# Refining a minibinder against ATP synthase subunit delta

The target is ATP synthase subunit delta from a Marinimicrobia bacterium.

Target sequence: MKLDQKAKNYAEALYNVSAKSESEIAVMESLVSICNAIRSNAEFRSFLLSKRITSEQKASATKEAFQESCHPVLSEFMALFEKINFVKILPLIAKYFAQMLANKKDIVNVSADVTSEISDTRKSEIKTLLDQSLGKNSEITFNIVPELIGGIRLRVDNQLVDASISNHLKNMRQELLDA

Starting binder sequence: MTDEELQEYIDIFYKRFKKGGSESLDIMVQVIKAEMDDEDLQRFINMVKDNIEKTKDPEKKKFLKEALKELESLQ

Predicted complex (target, then binder):
């Protein structure tokens, strides 16, 4: 459907801009807040549907009403459209934006338990080995666990990563110990 | 899209750029990707070129030249 495809394209546009400023989560939270208001507040729906109010005015008033719950990237994005039905399209944008955020599985969040503190050089080596083996970017949190048997323990923390990646990490433990 | 709708985008984009949106051009380029098929994009690029030739405002001319560079990279 053309509206659905347009919403997907807009979500990608908004996501790409948000990613450059590392604000994806904040923008997603803003979309949720505004969409909740669309669902629950008839006056807000009427405001967004008005043809007498420019999109610049709609964006400005939304930013003022939501303050920190409307991220500036989202309000600036809203100000660029004329003749758009925000009541229909913002929930669809939020849906596709959420999928894009979930598909950020190219970044795998890994917890690495180690028995003692390791150098920044060694941390970088572990990241390089993980990234090469996974074919993805990892973000590693190192925790010191002095009682740990085996020298290093790797876990995947993000729930969007499938089980094959978790199994792959278990198999990599030996490679990381030998490096 | 009509020529009037395309010109409206140029006017809106410059107005938002002047208000100091530091990410304004990036957002605008992404919006154009979302709004326009290849035919409308080419018409829009041609209209931006025409606005560059006709405008006497140096700040607007500079903005339109930057925008044109980004828009042509989409082709």
């Amino acid at each position: 459907m053309k509206l659905d495809q347009k919403a997907k394209n807009y979500a990608e546009a908004l996501y790409n801009v948000s990613a450059k400023s590392e604000s994806e989560i904040a923008v997603m939270e803003s979309l949720v807040s505004i969409c909740n208001a669309i669902r629950s507040n008839a006056e807000f729906r009427s405001f967004l549907l008005s043809k007498r109010i420019t999109s610049e005015q709609k964006a400005s008033a939304t930013k003022e009403a939501f303050q920190e719950s409307c991220h500036p990237v989202l309000s600036e994005f809203m100000a660029l459209f004329e003749k758009i039905n925000f009541v229909k399209i913002l929930p669809l944008i939020a849906k596709y934006f959420a999928q894009m955020l979930a598909n950020k599985k190219d970044i795998v969040n890994v917890s690495a338990d180690v028995t003692s503190e390791i150098s920044d050089t060694r941390k970088s080596e572990i990241k390089t080995l993980l990234d090469q083996s996974l074919g993805k970017n990892s973000e590693i949190t190192f925790n010191i666990v002095p009682e740990l048997i085996g020298g290093i323990r790797l876990r995947v923390d993000n729930q969007l990563v499938d089980a094959s990646i978790s199994n792959h990490l278990k198999n990599m433990r030996q490679e990381l110990l030998d490096a | 899209m009509t020529d009037e709708e395309l010109q409206e985008y140029i006017d809106i984009f410059y107005k938002r750029f002047k208000k100091g949106g530091s990410e304004s051009l990036d957002i605008m380029v992404q919006v154009i990707k979302a709004e326009m098929d290849d035919e409308d994009l080419q018409r829009f690029i041609n209209m931006v070129k025409d606005n560059i030739e006709k405008t006497k405002d140096p700040e607007k001319k500079k903005f339109l030249k930057e925008a044109l560079k980004e828009l042509e990279s989409l082709q």

All structures and binding changes described here are computational predictions, not experimental observations.

## Design 1: Glu35Phe

Problem: Binder Glu35, in helix 2, lies against target Tyr10 and hydrogen-bonds to it. What happens with phenylalanine there?

Solution: The modelled interaction gets much weaker, and the binder can no longer be placed reliably. The hydrogen bond becomes impossible, but the larger difficulty may be fitting a rigid ring beside the tyrosine.

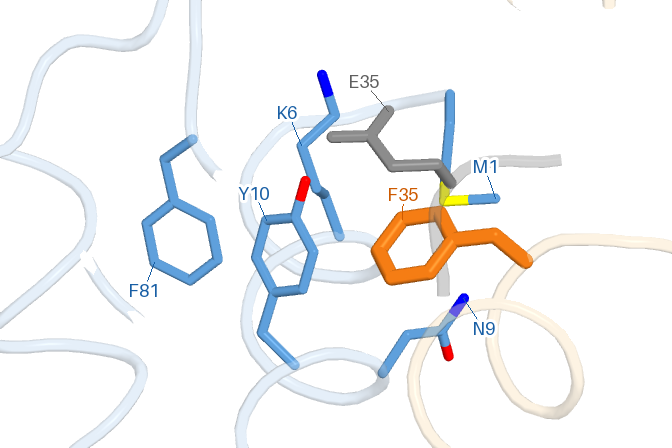
Glu35Phe near target Tyr10 and Phe81, with the old side chain gray, the new one orange and target residues blue. These views use one predicted model apiece and draw its polar contacts as dashes; the description keeps to bonds found in a majority of the models.

## Design 2: Ile27Ser

Problem: Binder Ile27, in helix 2, nestles among target Val17, Glu76, Phe77 and Leu80. How does a small, polar serine fare?

Solution: The replacement is predicted to be neutral and is not kept. Serine only grazes target Val17 and Leu80. Binder Tyr9 gains contacts with target Phe81 and Glu82, which may offset the lost packing.

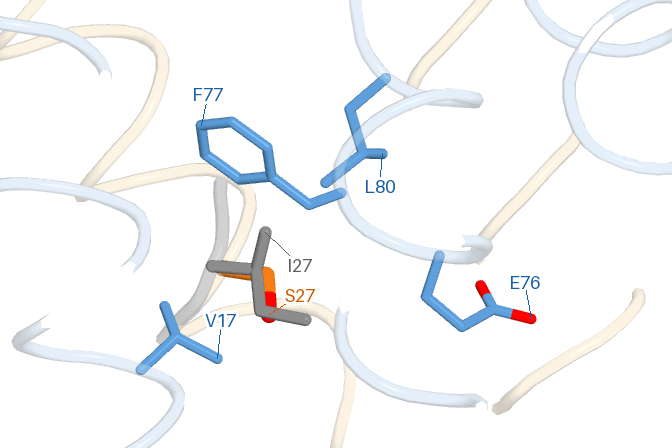
Ile27Ser with target Val17, Glu76, Phe77 and Leu80.

## Design 3: Ala34Ile

Problem: Binder Ala34, in helix 2, rests against target Asn9 and Tyr10. What does isoleucine do here?

Solution: It underperforms in silico, leaving the binding arrangement uncertain. A branched side chain probably needs more room than this close approach between helices allows.

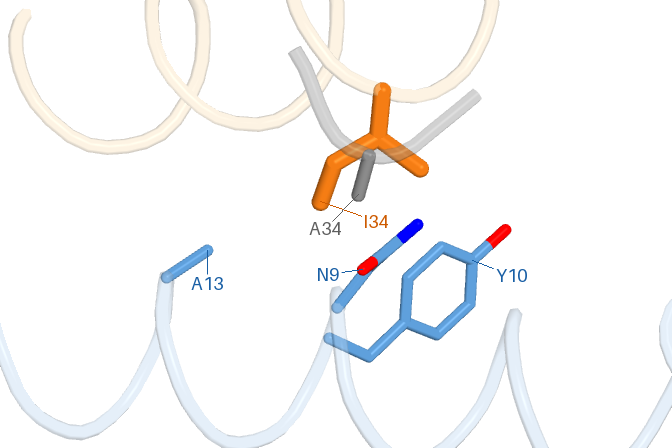
Ala34Ile with target Asn9, Tyr10 and Ala13.

## Design 4: Met28Thr

Problem: Binder Met28, in helix 2, touches target Leu80. Does shortening it to threonine matter?

Solution: The prediction hardly moves, so methionine stays. Threonine makes only a glancing contact with target Leu80, which several other binder residues cover, perhaps making this one dispensable.

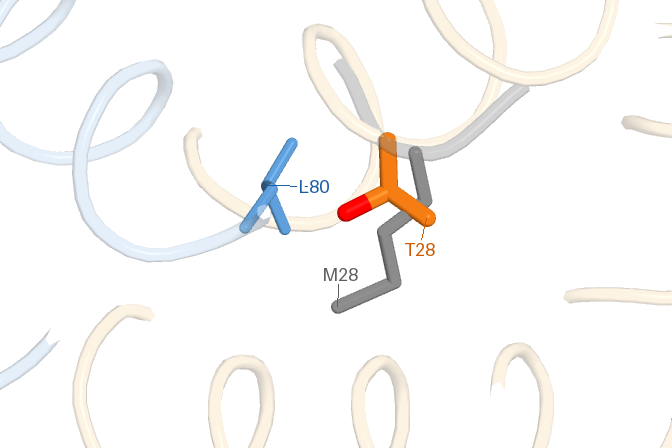
Met28Thr beside target Leu80.

## Design 5: Arg16Phe

Problem: Binder Arg16, in helix 1, forms salt bridges with target Glu56 and Glu76 and lies along Ala79 and Leu80. What if it becomes phenylalanine?

Solution: This is predicted to be strongly deleterious, and no dependable model of the complex emerges. A ring could offer nonpolar contact, but it cannot pair with either glutamate, which likely explains the loss.

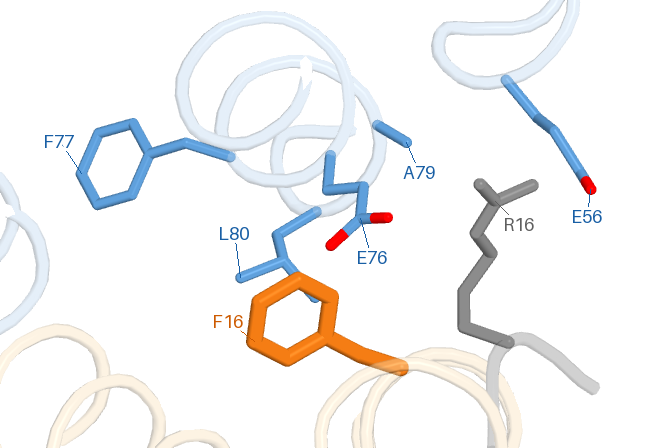
Arg16Phe with target Glu56, Glu76, Ala79 and Leu80.

## Design 6: Glu8Arg

Problem: Binder Glu8, in helix 1, just brushes target Glu82. What follows from reversing its charge with arginine?

Solution: The modelled interaction gets much stronger, and this design becomes the current lead. Arg8 lies against target Glu82 and forms a salt bridge with it, plausibly turning repulsion into attraction. Binder Tyr9 also contacts target Phe81 and hydrogen-bonds to the Glu82 backbone, although binder Glu5 now brings a like charge near that glutamate.

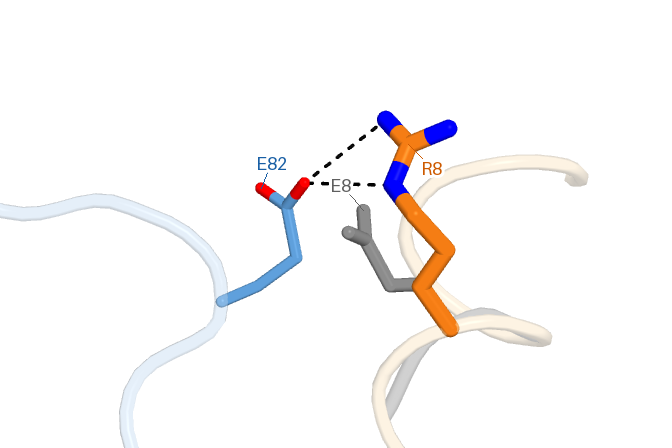
Glu8Arg beside target Glu82.

## Design 7: Phe13Trp + Arg16Lys + Ser24Val

Problem: In binder helix 1, Phe13 touches target Leu80, and Arg16 bridges target Glu56 and Glu76. In helix 2, Ser24 hydrogen-bonds to target Glu76. How do tryptophan, lysine and valine compare?

Solution: The trio comes out far behind the current lead in the prediction. Trp13 keeps touching target Leu80 and hydrogen-bonds to its backbone. However, Lys16 retains only the Glu76 bridge, Val24 gives up serine's hydrogen bond, and binder Tyr9 loses its bond to target Glu82. The thinner polar network may be responsible, but no single replacement can be blamed.

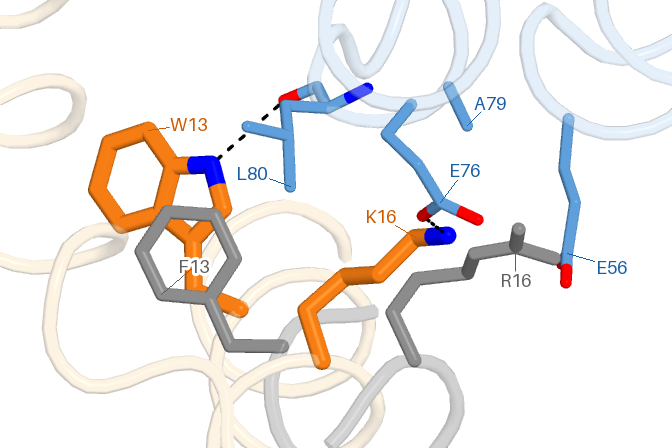
Arg16Lys and Phe13Trp with target Glu56, Glu76, Ala79 and Leu80.

## Design 8: Ala34Arg

Problem: Binder Ala34 still sits against target Asn9 and Tyr10. How does a long, flexible arginine fare?

Solution: It is expected to hurt badly. Arg34 does find a salt bridge with target Glu12 and contacts with Asn9 and Ala13. But it leaves Tyr10, and binder Arg8 loses its hold on target Glu82. As with isoleucine, bulk seems to be the trouble, here perhaps shifting the binder.

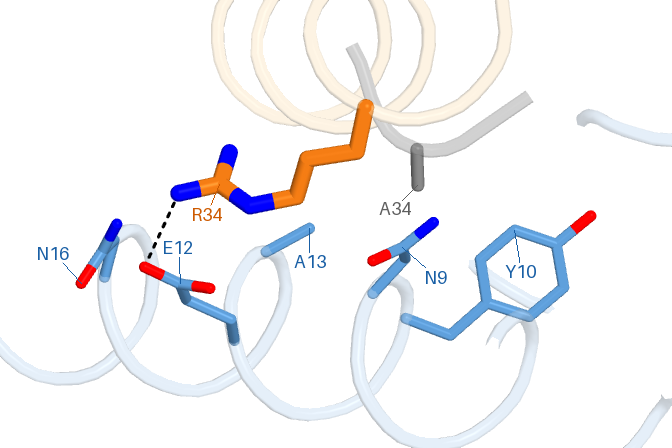
Ala34Arg with target Asn9, Tyr10, Glu12 and Ala13.

## Design 9: Lys19Glu + Asp26Arg + Glu35Arg

Problem: Binder Lys19, in helix 1, pairs with target Glu56. In helix 2, Asp26 pairs with target Lys20, and Glu35 hydrogen-bonds to target Tyr10. What if all three charges flip?

Solution: The design underperforms by a wide margin in silico. Both salt bridges vanish, Glu19 faces target Glu56, and Arg35 approaches target Lys6 while still bonding to Tyr10. Like charges probably work against binding, though the individual effects cannot be separated.

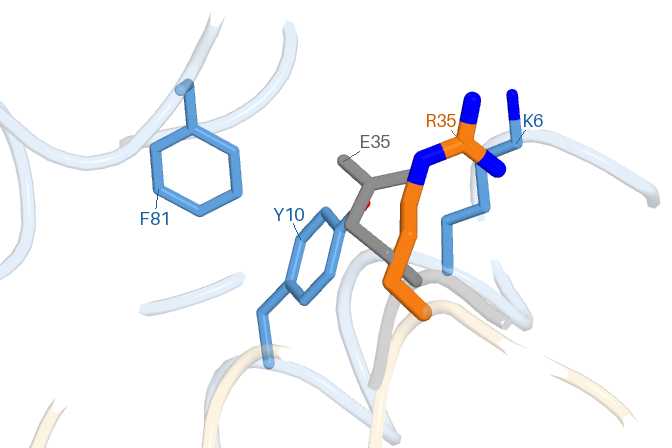
Glu35Arg with target Lys6, Tyr10 and Phe81.

## Design 10: Ile27Tyr

Problem: Binder Ile27 contacts target Val17, Glu76, Phe77 and Leu80. What does a larger, aromatic tyrosine do?

Solution: It is predicted to be beneficial, and the design becomes the current lead. Tyr27 trades target Phe77 for Val73 and keeps the other three neighbors. Binder Asp26 and Gln30 settle against target Lys20 and Asn16, respectively, while binder Ser24 loses its hydrogen bond. Since serine at position 27 was neutral, this site seems accommodating, and the gain may reflect better seating of helix 2.

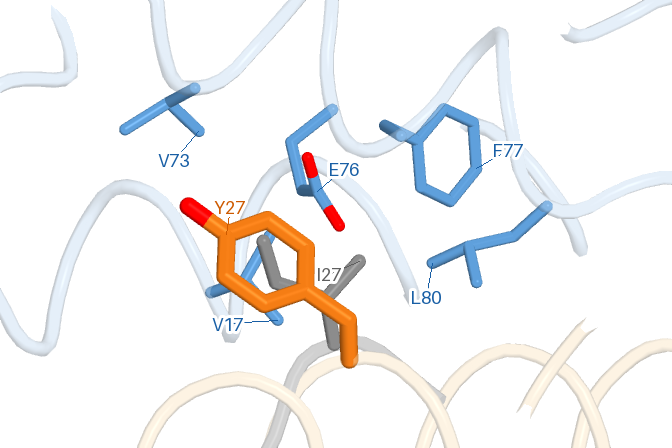
Ile27Tyr with target Val17, Val73, Glu76, Phe77 and Leu80.

## Design 11: Phe13His

Problem: Binder Phe13 leans on target Leu80. How does histidine's smaller, more polar ring compare?

Solution: The modelled interaction gets far weaker. His13 still touches target Leu80, but binder Arg16 loses target Glu56 and Ala79, and binder Tyr27 loses target Val73. Phenylalanine may both suit the leucine and hold neighboring side chains in place.

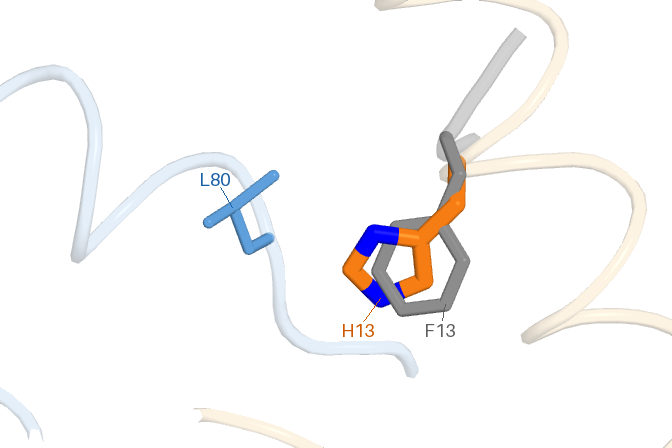
Phe13His beside target Leu80.

## Design 12: Lys15Arg + Tyr27Leu + Glu35Met

Problem: Binder Lys15, in helix 1, forms a salt bridge with target Glu56. Binder Tyr27 touches target Val17, Val73, Glu76 and Leu80, while binder Glu35 contacts target Tyr10 and Phe81, hydrogen-bonding to the former. What do arginine, leucine and methionine do together?

Solution: They come out ahead in the prediction, and all three enter the current lead. Arg15 keeps the salt bridge, and Leu27 exchanges target Val73 for Phe77. Met35 lies against both aromatic rings without a hydrogen bond, so that bond appears optional. Flexible, nonpolar methionine may fit where rigid phenylalanine did not, but the credit belongs to the combination.

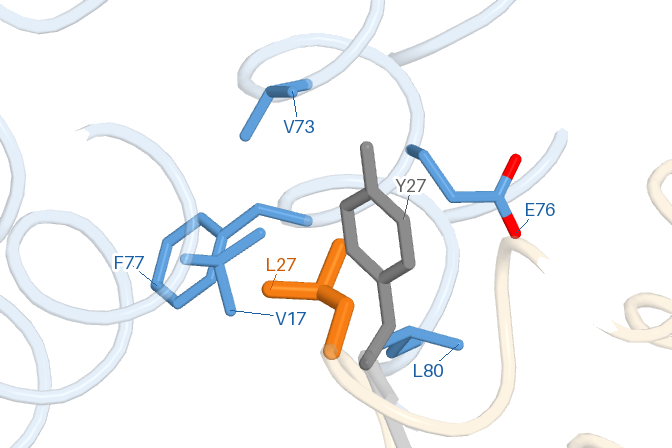
Tyr27Leu with target Val17, Val73, Glu76, Phe77 and Leu80.

## Design 13: Lys19Val

Problem: Binder Lys19 forms a salt bridge with target Glu56. What happens with an uncharged valine?

Solution: Predicted binding is about the same, so lysine remains. Val19 makes no lasting contact with the target. Binder Arg15 and Arg16 already pair with target Glu56, which may make another partner redundant.

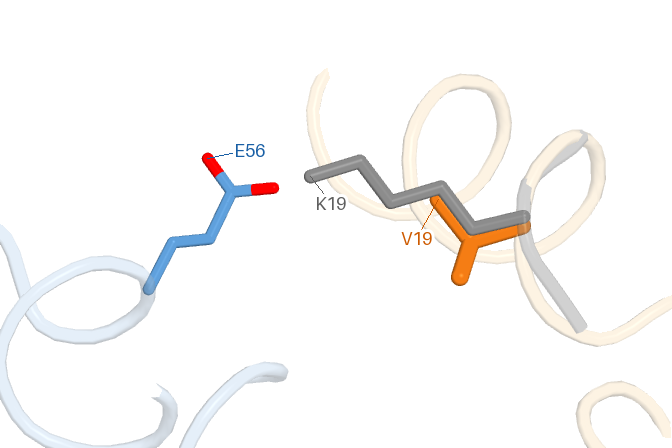
Lys19Val near target Glu56.

## Design 14: Ser22Pro

Problem: Binder Ser22, early in helix 2, has no persistent target contact. Does proline change anything?

Solution: The design ties with the current lead in silico and is set aside. Pro22 also stays clear of the target. Proline is often tolerated near the start of a helix, which may be why it costs little.

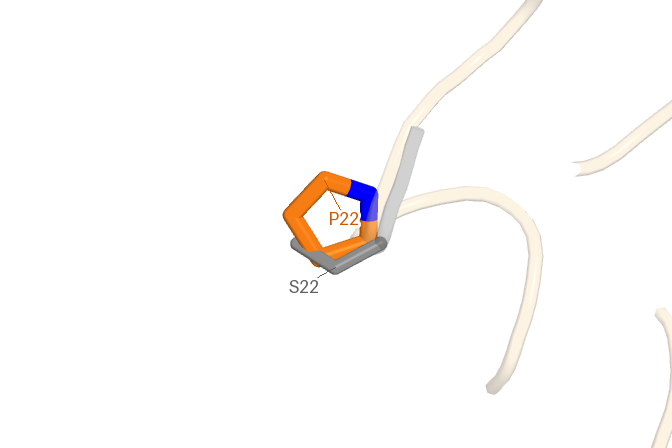
Ser22Pro, with no target residue close enough to be drawn.

## Design 15: Ile12Leu

Problem: Binder Ile12, in helix 1, touches target Leu80 and Glu82. How does its isomer leucine compare?

Solution: The replacement is predicted to be neutral, and isoleucine stays. Leu12 contacts target Glu56, Leu80 and Phe81, while binder Lys19 loses its salt bridge. Either side chain seems able to cover the target leucine.

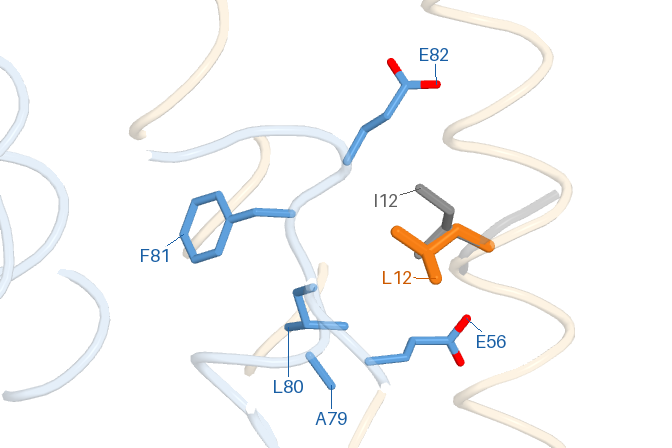
Ile12Leu with target Glu56, Leu80, Phe81 and Glu82.

## The final binder

Design 12 is the best overall, differing from the start by Glu8Arg + Lys15Arg + Ile27Leu + Glu35Met. It comes out far ahead of the starting binder in the prediction, with a confidently modelled interface.

Final binder sequence: MTDEELQRYIDIFYRRFKKGGSESLDLMVQVIKAMMDDEDLQRFINMVKDNIEKTKDPEKKKFLKEALKELESLQ

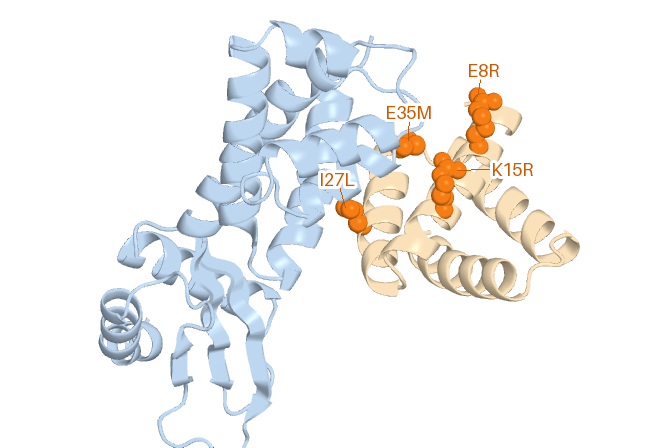
The final complex, with the target pale blue, the binder pale orange and side chains that differ from the start as orange spheres.

## What this target wants from a binder

The predictions favor positive charge on helix 1, facing the target's glutamates. Binder Arg8, opposite target Glu82, brings the largest predicted gain, and binder Arg16 spans target Glu56 and Glu76. Binder Arg15 and Lys19 also meet Glu56, though Lys19 appears dispensable. On helix 2, binder Asp26 complements target Lys20.

They also favor nonpolar cover for target Leu80 and its neighbors, supplied by binder Ile12, Phe13, Leu27 and Val31. Phenylalanine is the preferred residue among those tried at position 13, whereas positions 12, 27 and 28 are more forgiving. Near target Tyr10, the models favor a small alanine at binder position 34 and accept a flexible methionine at 35.

The predicted pitfalls are bulk at binder position 34, phenylalanine at 16 or 35, histidine at 13, and probably charge reversals that set like charges face to face.